Interviewer: What surface does the binder cover on this target, a DUF7793 domain-containing protein from Chitinimonas?

Designer: Mainly a helical stretch rich in nonpolar side chains, plus neighbouring loops. All structures and outcomes here are computed, not measured.

Interviewer: The target sequence is MQNTPYPLVWLGDEGILRIDYGRNPRIDLAAISSANAQHRALSLTPRPVLIRGEGTLTSTSEAEAFSISAPVCAITTAVALMQPNLAARLAVKLYLIYHRPPYPCQAFDDEAQALAWLSQYLPAMPENTAGG

The starting minibinder, our initial reference, is SKEEIERRRKEEELEELKFRLEHLMEQIKRYKSGEGGNSENLSEEEKKELDELYEAVKKDYEEVLKKLKELESQ

A model of the two together, with the target as the first chain:
Amino acid sequence: MQNTPYPLVWLGDEGILRIDYGRNPRIDLAAISSANAQHRALSLTPRPVLIRGEGTLTSTSEAEAFSISAPVCAITTAVALMQPNLAARLAVKLYLIYHRPPYPCQAFDDEAQALAWLSQYLPAMPENTAGG
Amino acid sequence: SKEEIERRRKEEELEELKFRLEHLMEQIKRYKSGEGGNSENLSEEEKKELDELYEAVKKDYEEVLKKLKELESQ
């Protein structure tokens, strides 16, 4: 049995949480739970998230339900979904129509644009916000 | 040969796309059946968008099947 190293989760220098599900990922409940646990280990402060994978992305109903559940919402300020190809566009469109995430959530085909959009949702540093 | 390699690449791409489209159609059917409960609260606009998406996916799926059949017959 082969365990993949995915999902890969890291905190970018700019404070944006990155999740990479790898090539042609099949995102099941175990995968998204792992990503959530890794995110939580990196930052309990809610953060914007960039989600990507290469090629075909599929997901299970359980993973999609988890993506809008309390464990995800508690640590997430916004999500940018990368659309690596036109076929992925259909899958993202279905997800957004049916699940209507309660956090700002938008699809992008350009990573620089996704990161710029996500920067609006970065947490303020507690000491930096007190100076008002 | 280079022709054989290119044909295999095209076939692999079509098989991958077929898999994606099958999963999307199955997921849309589950949502429309309401087994997860979420479809009970879909607006009329959302239902229309879902139906339009289903037809677009189905059309693409049928085209992929036709192309795979053409490659198989060569």

In round one, is Y31K bad news for binding?

Designer: Yes, predicted binding suffers. Binder Y31, in the first helix, hydrogen-bonds to target E64 and lies against target L94 and Y98. The lysine variant has no reliable pose, so this design may depend on those contacts.

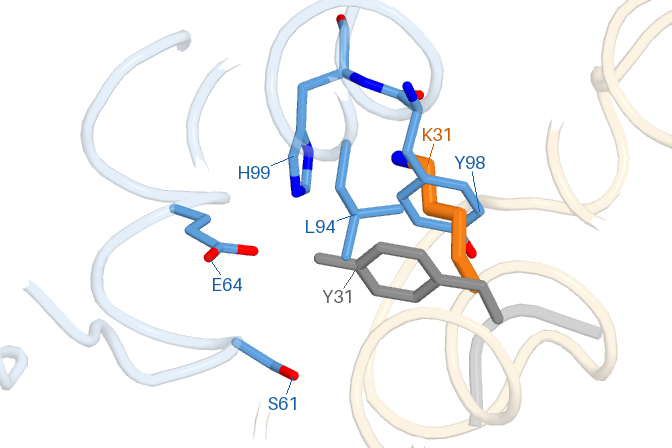
Y31K overlaid on the earlier pose near target E64, L94 and Y98, with the old side chain gray, the new orange and target residues blue. The close-ups each come from a single predicted structure, whose polar contacts are dashed; some don't hold up in repeat predictions, and the text doesn't count them.

Interviewer: Is binding diminished with I28N and Y31I?

Designer: Yes, in the prediction. Both original residues touch target L94, and the variant finds no dependable placement. Asparagine is polar and isoleucine cannot replace tyrosine's hydrogen bond, so either could be responsible.

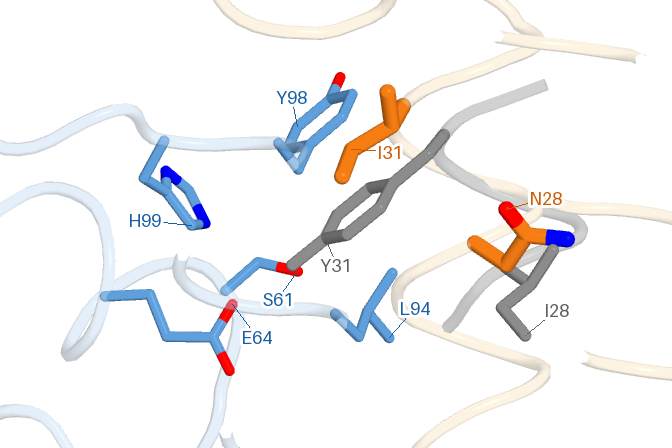
I28N and Y31I overlaid on the earlier pose near target E64, L94 and Y98.

Interviewer: Explain what F19Y with Y31L does.

Designer: It impairs predicted binding. In the reference, binder F19 rests on target R26. The variant adds a hydroxyl there and removes the ring at 31, but its pose is too uncertain to trace the cause.

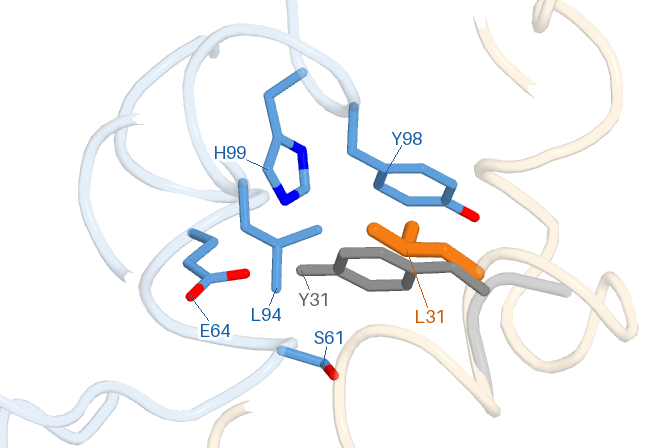
Y31L overlaid on the earlier pose near target E64, L94 and Y98.

Interviewer: With E46Q and V57T, does the binder become less sticky?

Designer: No, it is predicted to be far stickier, and becomes the reference. In the second helix, E46 forms a salt bridge with target R100. Q46 instead leans on R100 and hydrogen-bonds to the backbone of target I97 and Y98, plausibly because an amide can donate hydrogen bonds. Binder E49 takes over the bridge, E49 and L53 reach target I97, and L53 leaves target L90. T57 touches L90 as valine does. The mutations share the credit.

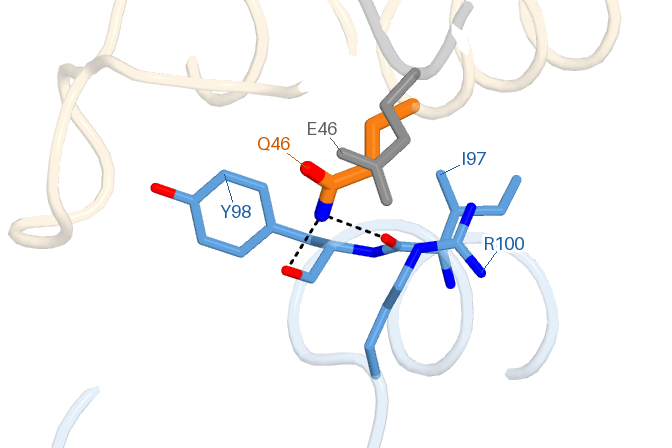
E46Q beside target I97, Y98 and R100.

Interviewer: Do Q46R, L53I and D60L damage the interface?

Designer: Yes, predicted binding suffers badly. R46 loses the backbone bonds and puts a positive charge near target R100, probably repelling it. I53 keeps target K93 and I97 but loses L94. L60, like the aspartate, touches target L86.

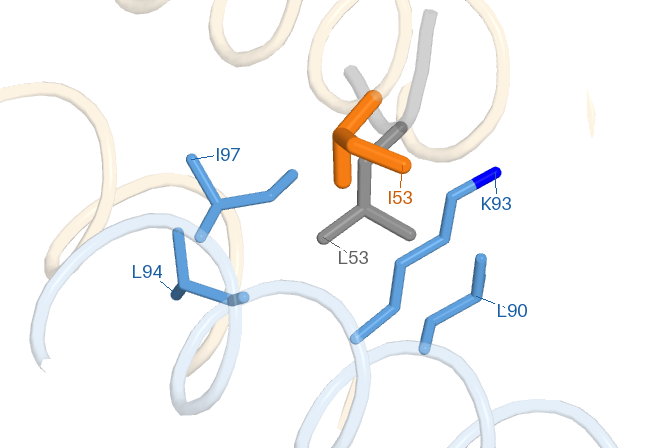
L53I among target L90, K93, L94 and I97.

Interviewer: Is Q46D with L53I bad news?

Designer: Yes, very bad for predicted binding, with no trustworthy pose. Aspartate is shorter than glutamine and lacks its donor group, while isoleucine branches closer to the backbone than leucine. L53I appears in both of these setbacks, so I cannot blame position 46 alone.

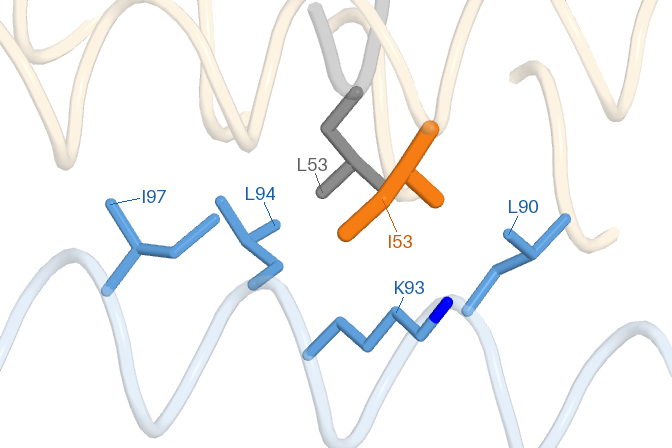
L53I overlaid on the earlier pose near target L90, K93, L94 and I97.

Interviewer: Is binding diminished with Y31F, T57V and V64F?

Designer: Yes, modelled binding drops. F31 still meets target L94 and Y98 but has no hydroxyl for target E64. V57 only grazes target L90, and binder position 64 makes no lasting contact either way. No single cause is isolated.

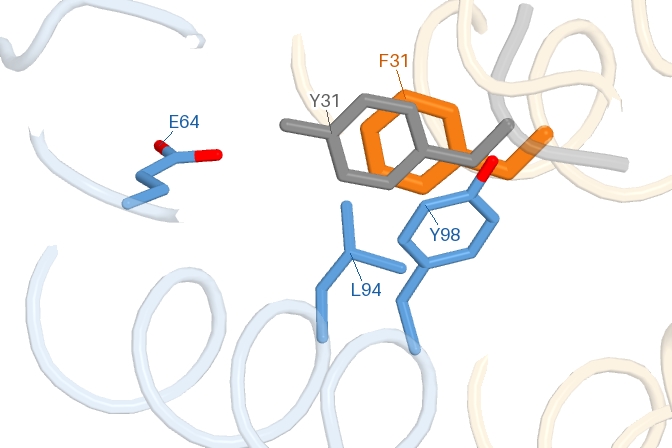
Y31F beside target E64, L94 and Y98.

Interviewer: Explain what L21V, L50W and T57V do.

Designer: They greatly impair predicted binding. Binder L50 touches target I97; tryptophan also reaches L94 and Y98, but the pose shifts. Despite a new salt bridge from binder R30 to target E64, Q46 loses its backbone bonds, binder L42 leaves Y98, and positions 21 and 57 lose target L90. The large ring may be pushing the binder out of place.

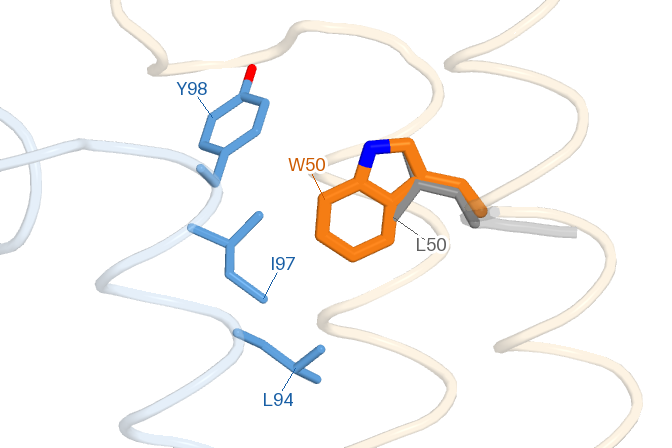
L50W near target L94, I97 and Y98, with the old binder overlaid on the new pose.

Interviewer: With L50F alone, is the binder less sticky?

Designer: Yes, it is predicted to be much less sticky. Leucine's fit against target I97 gives way to an unresolved pose. Together with tryptophan, this suggests too little room for an aromatic ring.

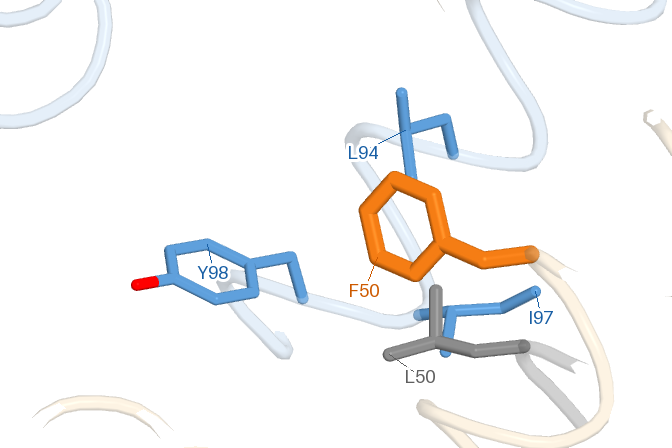
L50F overlaid on the earlier pose near target L94, I97 and Y98.

Interviewer: Does E49Y damage the interface?

Designer: No, predicted binding holds, and the reference stays. Tyrosine gives up target I97 and the R100 bridge, just brushing L90. The binder shifts and loses the Q46 contacts, while its R20 reaches target N85, H23 meets T58, and Q27 hydrogen-bonds to the A91 backbone. These gains may offset the losses.

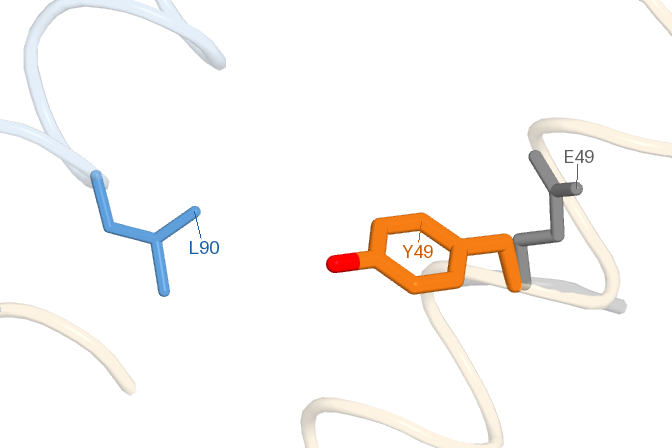
E49Y near target L90, with the old binder overlaid on the new pose.

Interviewer: Is E49R with T57S bad news?

Designer: Yes, computed binding suffers. R49 keeps target I97 but, being positive, cannot form the bridge to R100. The smaller S57 hardly reaches target L90. Either loss could matter.

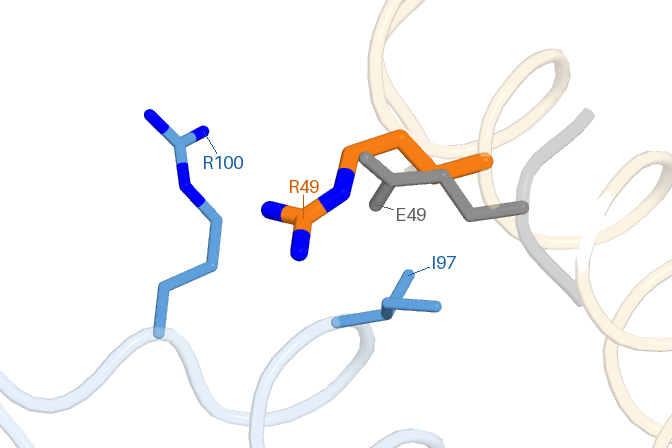
E49R beside target I97 and R100.

Interviewer: Is binding diminished by Y31K on the current reference?

Designer: No, predicted binding is enhanced, and this becomes the reference. Lysine loses the hydrogen bond to target E64 but still lies against L94 and Y98, presumably through its hydrocarbon stem. The contacts don't explain the gain. Since round one, only E46Q and V57T have been added, so they may steady the binder enough to dispense with tyrosine.

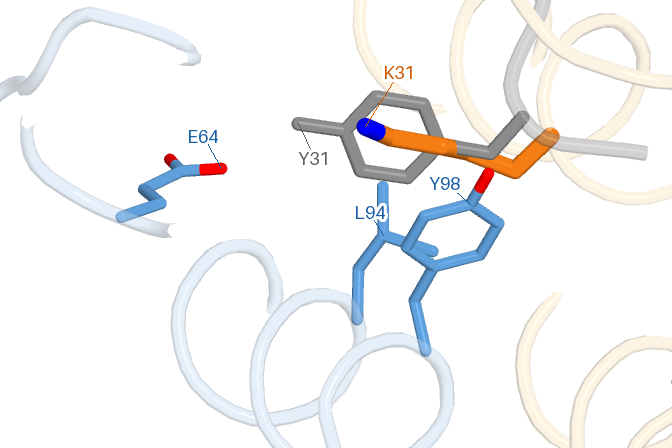
Y31K beside target E64, L94 and Y98.

Interviewer: Explain what K48A does.

Designer: It leaves predicted binding essentially unchanged, and is not kept. Neither side chain at this second-helix position makes sustained contact with the target.

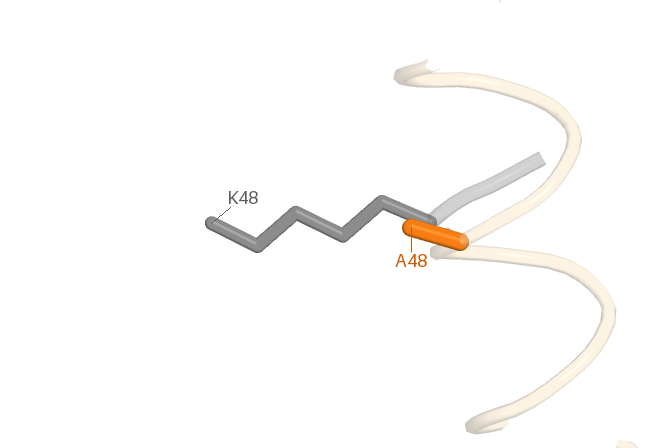
K48A, with no target residue close enough to draw.

Interviewer: With R20K, L21K and L50P, is the binder less sticky?

Designer: Yes, far less in the prediction, and no clear pose emerges. In the reference, binder R20 and L21 touch target A87, and L50 touches I97. Proline could disrupt the second helix, and K21 brings charge to a nonpolar contact; their effects cannot be separated.

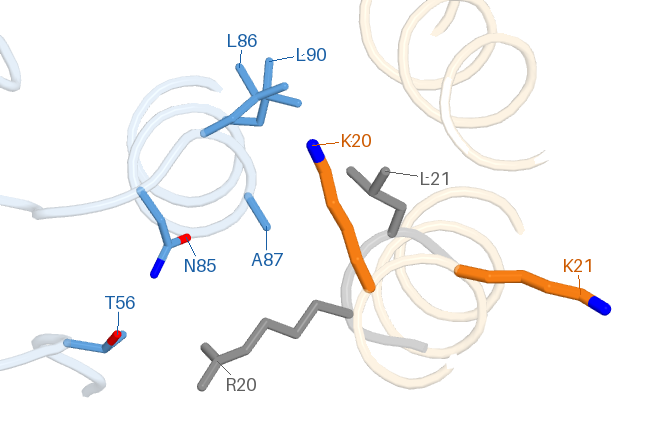
R20K and L21K overlaid on the earlier pose near target T56, L86, A87 and L90.

Interviewer: Does E11L damage the interface?

Designer: No, predicted binding holds, and the reference stays. This first-helix position does not engage the target as glutamate or leucine, which probably explains the indifference.

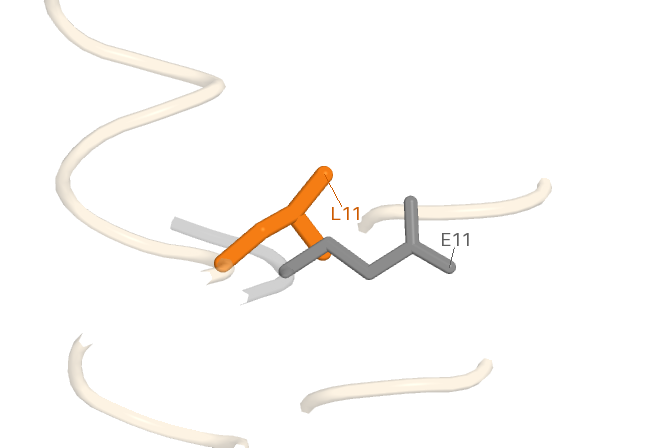
E11L, with no target residue close enough to draw.

Interviewer: Are L17Q, E40K and D60V bad news?

Designer: No, good news: predicted binding rises, and all are kept. Binder D60 touches target L86, whereas V60 touches both L86 and L90, a sensible setting for a nonpolar side chain. Q17 drops a faint contact with target A87, K40 in the loop skims Y98, and binder R20 moves from A87 to target T56. Valine is a plausible contributor, but it is not isolated.

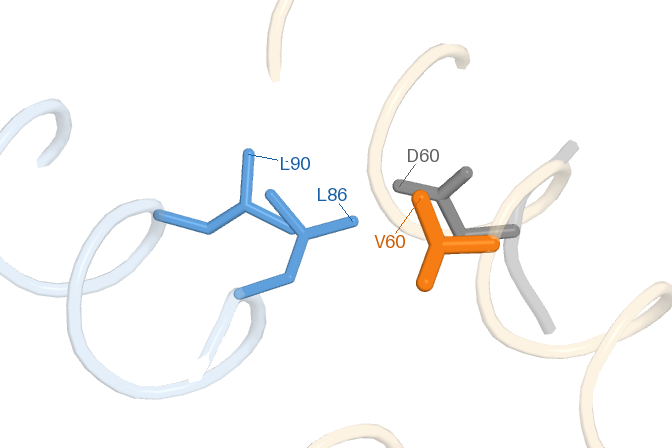
D60V beside target L86 and L90.

Interviewer: Which design is best overall?

Designer: That last one, carrying L17Q, Y31K, E40K, E46Q, V57T and D60V. Its predicted binding is far better than the start's, with a confidently modelled interface.

Its sequence is SKEEIERRRKEEELEEQKFRLEHLMEQIKRKKSGEGGNSKNLSEEQKKELDELYEATKKVYEEVLKKLKELESQ

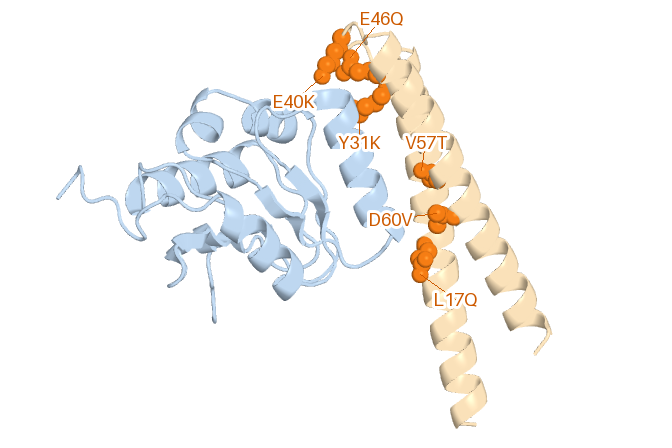
The final complex, with the target pale blue, the binder pale orange and side chains that differ from the start as orange spheres.

Interviewer: What does this target want from a binder?

Designer: The predictions favor aliphatic side chains along its nonpolar stretch. Binder L21 covers target A87, L24 covers L90, A91 and L94, and I28 meets L94. Binder L50 and L53 gather on target I97, and V60 on L86 and L90. Binder L42 rests on target Y98, as does K31, although lysine is favored only once Q46 and T57 are present.

At the polar edge, they favor glutamine at 46 for the backbone of target I97 and Y98, with glutamate at 49 for target R100, though tyrosine is tolerated there in a shifted pose. Binder positions 11 and 48 appear permissive.

They argue most clearly against aromatic bulk at 50. With less certainty, because the mutations come in groups, they also disfavor proline at 50, arginine or aspartate at 46, arginine at 49, isoleucine at 53, and replacing T57 with valine or serine.